Substitutions in an antibody Fv modelled against a DUF2922 domain-containing protein

The starting design is an antibody Fv for which no reliable docking position emerges on its target, a DUF2922 domain-containing protein from Abiotrophia. All structures and outcomes here are computational predictions, not laboratory measurements.

Target: MTNLYYFEELPEEAQKMAVAFFQDQMRDDPVGYDLSQAEAEIMAGHYLLDVCGHPVLHISDHKKRTAPVALGRKS

Starting design: VH: EVKLDETGGGLVQPGRPMKLSCVASGFPFPIYKMNWVRQSPEKGLEWVAQINPKLRNSETYYSDSVKGRFTISRDDSKSSVYLQMNNLRAEDMGIYYCTSNQFNISYWGQGTLVTVSA VL: DVVMTQTPLSLPVSLGDQASISCRSSQSLVNKYGRTQLHWYLQKPGQSPKLLIYKVSDRASGVPDRFSGSGSGTDFTLKISRVEAEDLGVYFCSQYSQYPLTFGGGTKLEIK

The two are predicted to dock like this:
């Protein structure tokens, strides 16, 4: 069983790996992009990720099947 | 489930304009680049145009065969991409697909037929 | 423009056979970050194309392991180890290494 996480739920090291994944994937483009940290974080925020920071499931697919739990940002 | 739903095709006379629309659902449309690709028996698959997401300033790219005549645009609030086609030629006829090819995935609509006939 | 040349145009097979489709590009498909942007699609009758293989050899999600891609530089191959009825249709290679993005002319996989 593979646990899935929102980006902000991941420990710092897994967040870094997720950012690196999206930066690496955007280099596949014909122009090739060097995404900023902020841009890659926005992209990572659209996926549920494994504990290593690899995207597994797009959030819109998850929201269709289950109602998402609202995450508290203040505390 | 991802859906890309092209509309706006039909019969048009040479030299006239036509606008295609594509409505997306099931993925986070605002972060995806979008393409139009057309298919005809004579030329096979031909890439037509691409638009980047807003994060990348919605930059556009065109094949030489349509540059100056076609304009790709997007409206993220409607999850839609458009292709304004001006001065249509017989060479432009075919099935037009709305596509996205990003993040090791590929989404294609069912296509909309554009027929250019005198 | 990068020209993508596929051979053969038509590939008649019996079910269970191995099939091999060639794609050649007029120039290197390696982008400025060292990525080889060669992709394979299958278009089944009455359907739009679907991605099979990206970046030469990586299978798209849900693609069976009987499909494999290989090659480098300008010469690329798609292999199907045991053809099944659901594999029939037209196969296209494409390149995303530079604008304009271009496609091969297609190879029709059909029962002989």
């Amino acid at each position: 069983m593979t646990n899935l996480y929102y980006f902000e739920e991941l420990p710092e090291e897994a967040q870094k790996m997720a950012v690196a994944f999206f930066q690496d994937q955007m280099r596949d483009d014909p122009v090739g992009y060097d995404l900023s940290q902020a841009e890659a974080e926005i992209m990572a925020g659209h996926y549920l990720l494994d504990v290593c920071g690899h995207p597994v499931l797009h959030i819109s697919d998850h929201k269709k099947r289950t109602a998402p739990v609202a995450l508290g940002r203040k505390s | 489930e991802v859906k890309l739903d092209e509309t706006g095709g039909g019969l048009v006379q040479p030299g006239r304009p036509m606008k295609l629309s594509c409505v997306a659902s099931g993925f986070p449309f605002p972060i995806y680049k979008m393409n139009w690709v057309r298919q005809s028996p004579e030329k096979g698959l031909e890439w037509v145009a691409q638009i980047n997401p807003k994060l990348r300033n919605s930059e556009t790219y065109y094949s030489d065969s349509v540059k100056g005549r076609f304009t790709i645009s997007r409206d993220d609030s409607k999850s839609s991409v458009y292709l304004q086609m001006n001065n249509l030629r017989a060479e432009d006829m075919g099935i037009y697909y709305c596509t996205s090819n990003q993040f090791n995935i590929s989404y294609w609509g069912q296509g909309t037929l554009v027929t250019v006939s005198a | 423009d990068v020209v993508m040349t596929q051979t053969p145009l038509s590939l008649p097979v019996s079910l269970g056979d191995q099939a091999s489709i060639s794609c050649r590009s007029s120039q290197s498909l390696v982008n400025k970050y060292g990525r080889t942007q060669l992709h394979w699609y299958l278009q089944k009758p009455g359907q739009s194309p679907k991605l099979l293989i990206y970046k030469v050899s990586d299978r798209a999600s849900g693609v069976p392991d009987r499909f494999s891609g290989s090659g480098s530089g300008t010469d690329f191959t798609l292999k199907i180890s045991r053809v099944e009825a659901e594999d029939l249709g037209v196969y296209f290679c494409s390149q995303y290494s530079q604008y304009p993005l271009t496609f091969g002319g297609g190879t029709k996989l059909e029962i002989k």

Numbering is sequential along each chain. Binder residues are marked VH or VL; unmarked residues belong to the target. Each round is compared with the parent sequence, the best design so far.

Round 1. VH N104H + VL Y96G leaves predicted binding about the same. These changes in CDR-H3 and CDR-L3 introduce an imidazole and remove an aromatic ring, but the Fv still finds no settled position. The parent sequence stays.

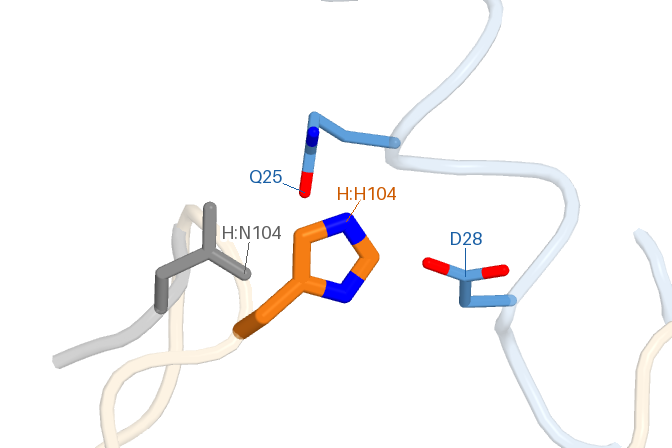
VH N104H near target Q25 and D28, with the old side chain gray, the new one orange and target residues blue. Here and below, any dashes link polar atoms that lie close in one sampled model; the text counts only contacts that most of the models share.

Round 2. VH G26Y + VH K33E makes little difference to the modelled interaction. Adding a ring and reversing a charge in CDR-H1 leaves the placement uncertain, and neither substitution is kept.

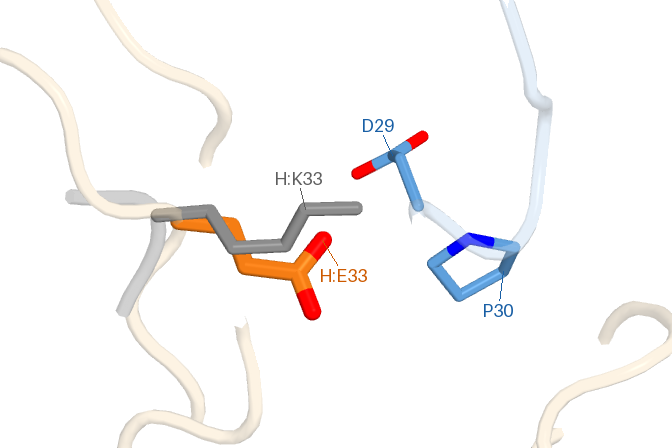
VH K33E near target D29 and P30, with the old binder superposed on the new pose.

Round 3. VL Y33Q + VL R35K gives a poorer predicted binder and is dropped. CDR-L1 loses an aromatic ring and a guanidinium group, but without a dependable pose, contacts cannot explain the decline.

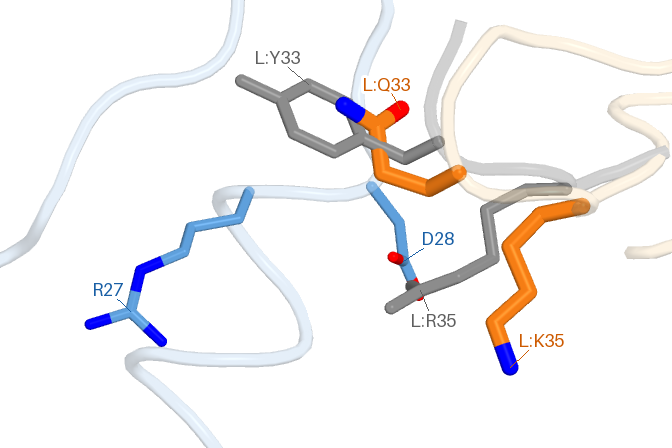
VL Y33Q + VL R35K near target R27 and D28, with the old binder superposed on the new pose.

Round 4. VH P28I + VL L101I is about level by the score. Both positions, in CDR-H1 and CDR-L3, remain nonpolar, and docking remains unresolved. The pair is not retained.

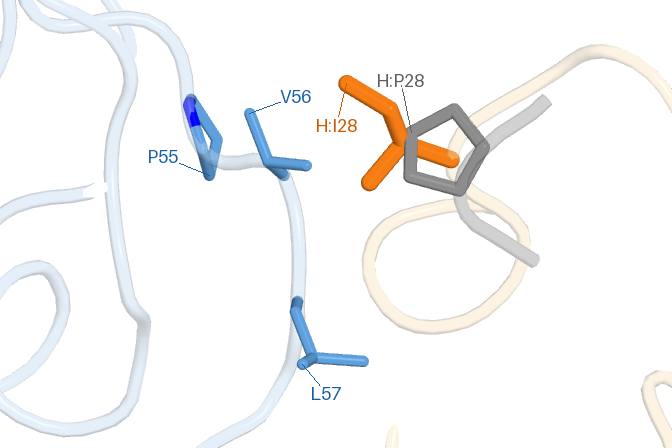
VH P28I near target P55, V56 and L57, with the old binder superposed on the new pose.

Round 5. With VH N52R, expected binding is essentially unchanged. A long, positive side chain in CDR-H2 does not anchor the Fv, so the parent sequence stands.

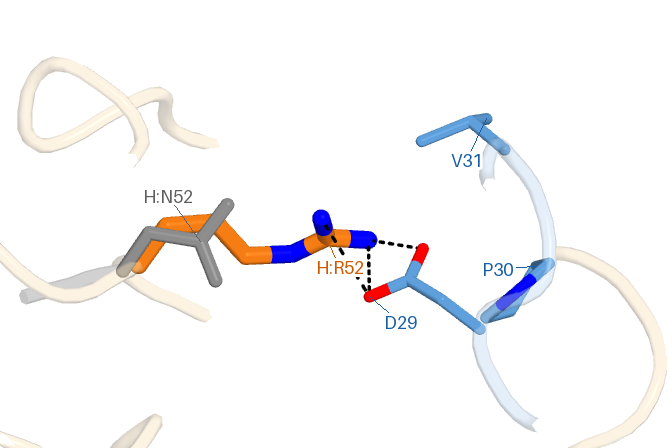
VH N52R near target D29, P30 and V31, with the old binder superposed on the new pose.

Round 6. VH F103M + VH N104Y is predicted to bind much like the parent sequence. Shifting the aromatic ring one place along CDR-H3 yields no trustworthy interface, and the pair is set aside.

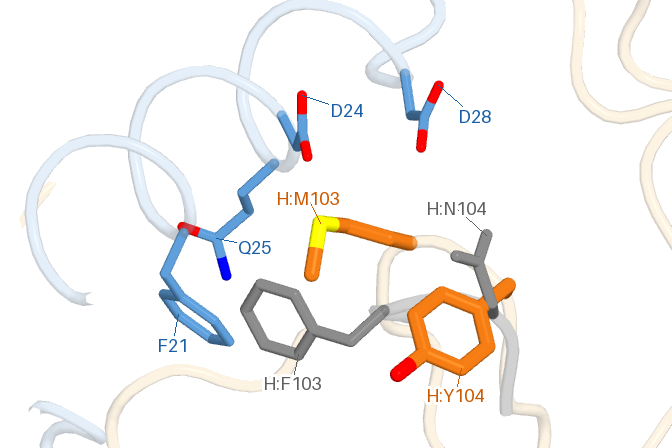
VH F103M + VH N104Y near target F21, D24, Q25 and D28, with the old binder superposed on the new pose.

Round 7. With VL Y99R, the modelled interaction gets stronger, and this variant becomes the parent sequence. The Fv now has a defined pose, in which the CDR-L3 arginine rests against target V31. Its positive charge may also suit the acidic residues around that target loop, although it forms no salt bridge.

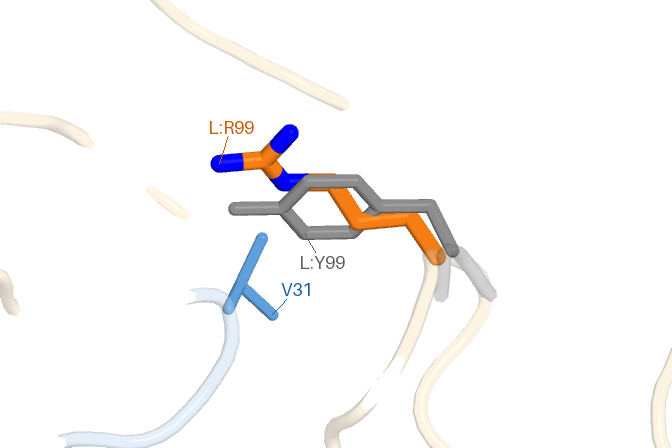
VL Y99R near target V31, with the old binder superposed on the new pose.

Round 8. VH N104H + VL Y96G, now alongside VL R99, gives a better predicted binder and is carried forward. VH H104 keeps the asparagine's backbone hydrogen bond to target D29, adds hydrogen bonds to Q25 and D28, and packs against D28. VL G96 gives up the tyrosine's contact with P30 but retains the backbone-to-backbone bond with V31, which VL L101 now also touches. The pair was neutral in round 1, so its benefit seems to need an established pose.

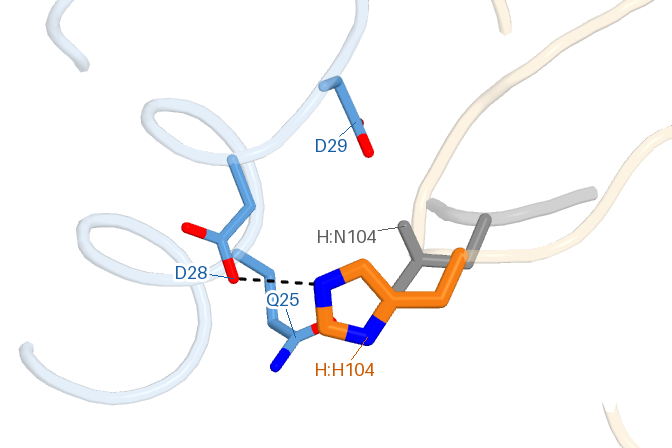
VH N104H near target Q25, D28 and D29.

Round 9. VH P30R + VH L55E is expected to be a much weaker binder and is discarded. In the parent sequence, VH P30 (CDR-H1) touches target H46, and VH L55 (CDR-H2) lies against helical E39, I42 and M43. The variant has no reliable pose. A glutamate beside E39 could be repelled, though the arginine may also contribute.

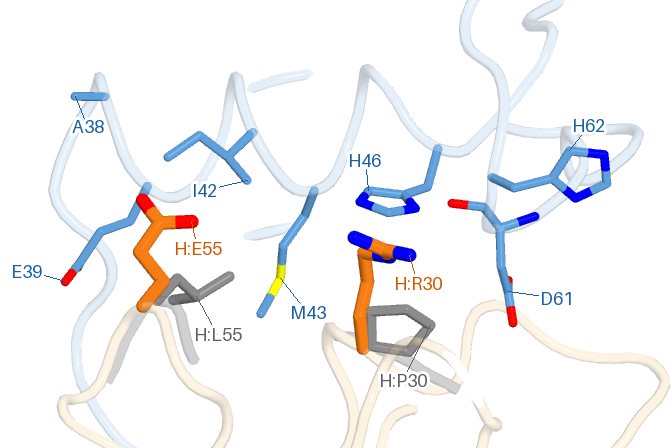
VH P30R + VH L55E on the earlier pose, near target E39, I42, M43, H46 and D61.

Round 10. VH L55G + VH N101I is far inferior by the score and is not kept. The glycine loses the leucine's helix contacts, and the CDR-H3 isoleucine loses the asparagine's contact with target P30. The Fv shifts: VH P28 leaves Y47 and H58 for I42, VH P30 leaves H46, and VH I31 meets E39 and I42. These new contacts apparently fail to compensate.

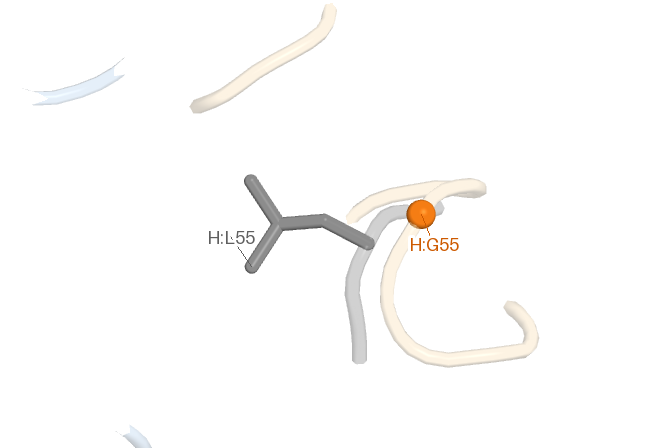
VH L55G, with the old binder superposed on the new pose and no target residue near enough to show.

Round 11. After VH P53L + VL Q37R, the modelled interaction gets much weaker, and the pair is dropped. VH P53 in CDR-H2 only grazed target Y33, while VL Q37 in CDR-L1 hydrogen-bonded to the D28 backbone. Docking becomes uncertain, perhaps because a larger side chain fits poorly at either position.

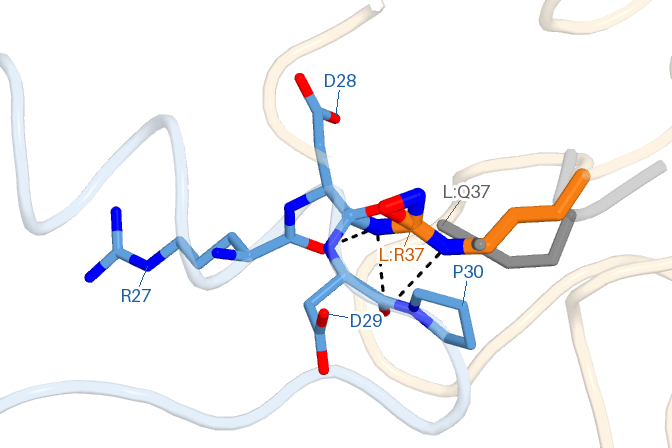
VL Q37R near target R27, D28, D29 and P30.

Round 12. VH Q102L + VL Q37N makes a far poorer predicted binder, leaving the parent sequence in place. VH Q102 in CDR-H3 lay against target M26 and D29; the variant has no dependable placement. Leucine may suit the aspartate poorly, or the shorter VL asparagine may not reach the D28 backbone.

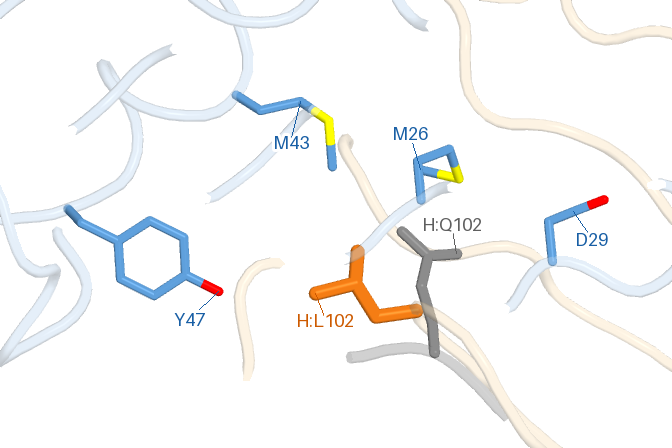
VH Q102L near target M26, D29, M43 and Y47.

Round 13. VL R99E is expected to bind far more weakly and is rejected. The arginine packed against target V31, and this substitution alone undoes the defined pose. A plausible reason is that glutamate brings negative charge toward a loop already carrying D29 and D34.

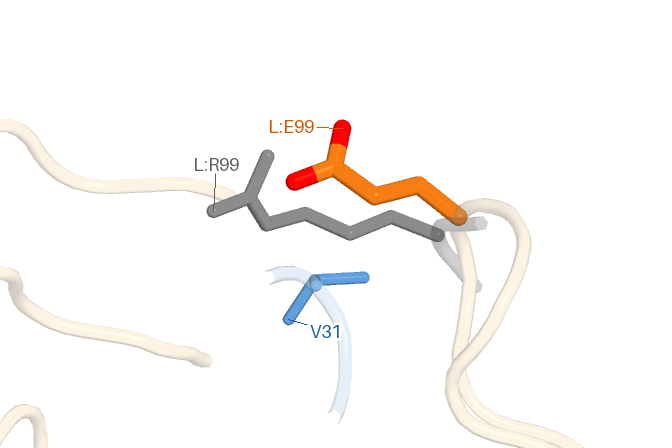
VL R99E on the earlier pose, near target V31.

Round 14. With VH R56L + VL K55P, the modelled interaction weakens sharply, and neither is kept. VH R56 in CDR-H2 packed against target Y33 and formed a salt bridge with E39, while VL K55 in CDR-L2 formed one with D28. Neutral replacements cannot make these bridges, which may explain why the pose becomes unreliable.

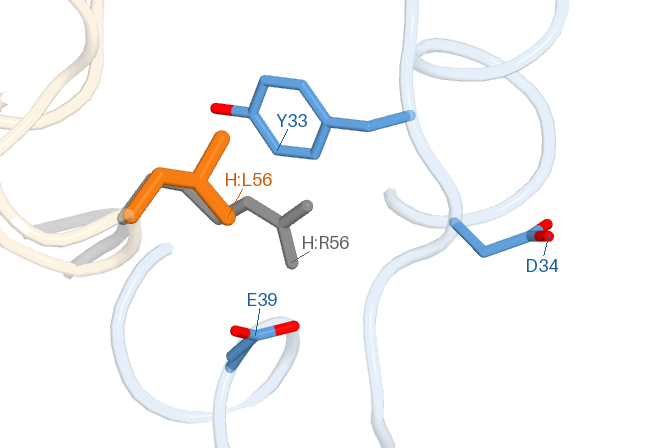
VH R56L on the earlier pose, near target Y33, D34 and E39.

Round 15. VH P30A + VH R56G is greatly inferior by the score and is set aside. The proline's contact with target H46 and the arginine's with Y33 and E39 give way to uncertain docking. Sharing this result with round 14 points toward VH R56, although neither round isolates it.

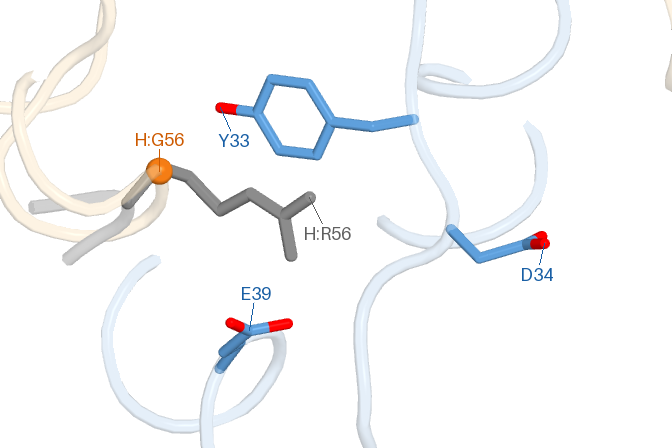
VH R56G on the earlier pose, near target Y33, D34 and E39.

Round 16. VH P30S + VH I105N is expected to be a stronger binder and becomes the parent sequence. The serine trades packing against target H46 for side-chain and backbone hydrogen bonds to D61. Position 105 in CDR-H3 makes no lasting contact before or after. VH Y32 gains packing with M43 and a hydrogen bond to Y47, and VH K33 gains a salt bridge with D29. These polar gains may outweigh the packing lost between VH I31 and Y47, VH K33 and Y33, and VH L55 and M43. Neither substitution can be credited alone.

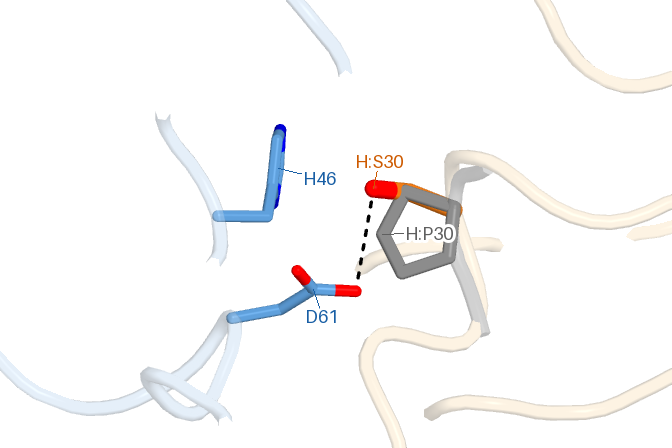
VH P30S near target H46 and D61.

Round 17. VH F27N + VL R99F yields a poorer predicted binder and is not adopted. Either residue at VH 27 in CDR-H1 merely brushes target H58, and VL F99 still touches V31, so these contacts explain little. Elsewhere, VH H104 loses packing with Q25 and VL R35 with D28, while VH K33 and VL Y33 gain contacts along the target loop. Losing the arginine's charge may contribute.

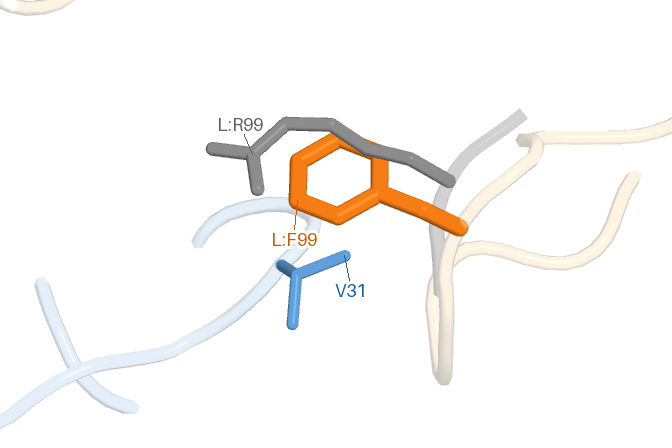
VL R99F near target V31.

Round 18. With VH F27Y + VL Y33K, the modelled interaction gets far weaker, and the parent sequence stays. VH Y27 only skims target H46 and H58. VL Y33 packed against R27, Y33 and D34 and hydrogen-bonded to the D34 backbone; the lysine instead touches G32 and forms a salt bridge with D34. The Fv moves, gaining hydrogen bonds to D28 but losing the bond from VH Y32 to Y47 and the bridge from VH K33 to D29. A new salt bridge seemingly cannot offset this rearrangement.

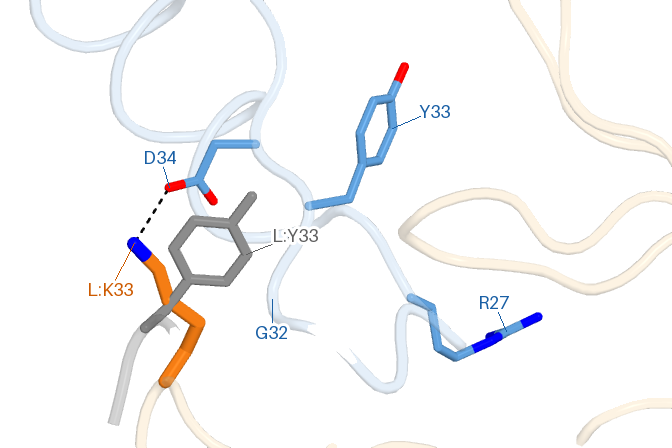
VL Y33K near target R27, G32, Y33 and D34.

The best design comes from round 16 and carries VH P30S + VH N104H + VH I105N + VL Y96G + VL Y99R. It is a far better predicted binder than the starting design, with a confidently modelled interface.

Final design: VH: EVKLDETGGGLVQPGRPMKLSCVASGFPFSIYKMNWVRQSPEKGLEWVAQINPKLRNSETYYSDSVKGRFTISRDDSKSSVYLQMNNLRAEDMGIYYCTSNQFHNSYWGQGTLVTVSA VL: DVVMTQTPLSLPVSLGDQASISCRSSQSLVNKYGRTQLHWYLQKPGQSPKLLIYKVSDRASGVPDRFSGSGSGTDFTLKISRVEAEDLGVYFCSQGSQRPLTFGGGTKLEIK

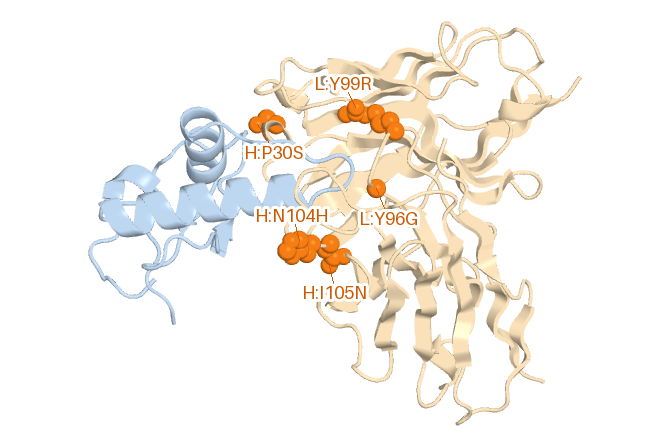
The final complex, with the target pale blue, the binder pale orange and side chains that differ from the start as orange spheres.

The predictions favor positive and hydrogen-bonding side chains facing this target's acidic residues. VL R35 pairs with D24 and D28, VL K55 with D28, VH K33 with D29, and VH R56 with E39, while VH H104 and VH S30 hydrogen-bond to D28 and D61, respectively. The target backbone from R27 to D34 offers further bonds, taken up by VL N31, VL Y33, VL Q37, VL G96, VH K33 and VH R56. Beside V31, arginine is the preferred residue at VL 99.

Aromatic and nonpolar residues supply the packing, although these roles rest mainly on modelled contacts. VH F103 lies against F21, F22, Q25, Y47 and P55; VH P28, VH I31 and VH Y32 cover the patch formed by M43, H46, Y47 and H58; and VL Y33 meets R27 and the loop.

The predictions disfavor glutamate at VL 99. Less certainly, because the substitutions came in pairs, they argue against removing VH R56, VL K55, VH L55 or VL Y33, changing the length of VL Q37, or making VH N101 or VH Q102 hydrophobic.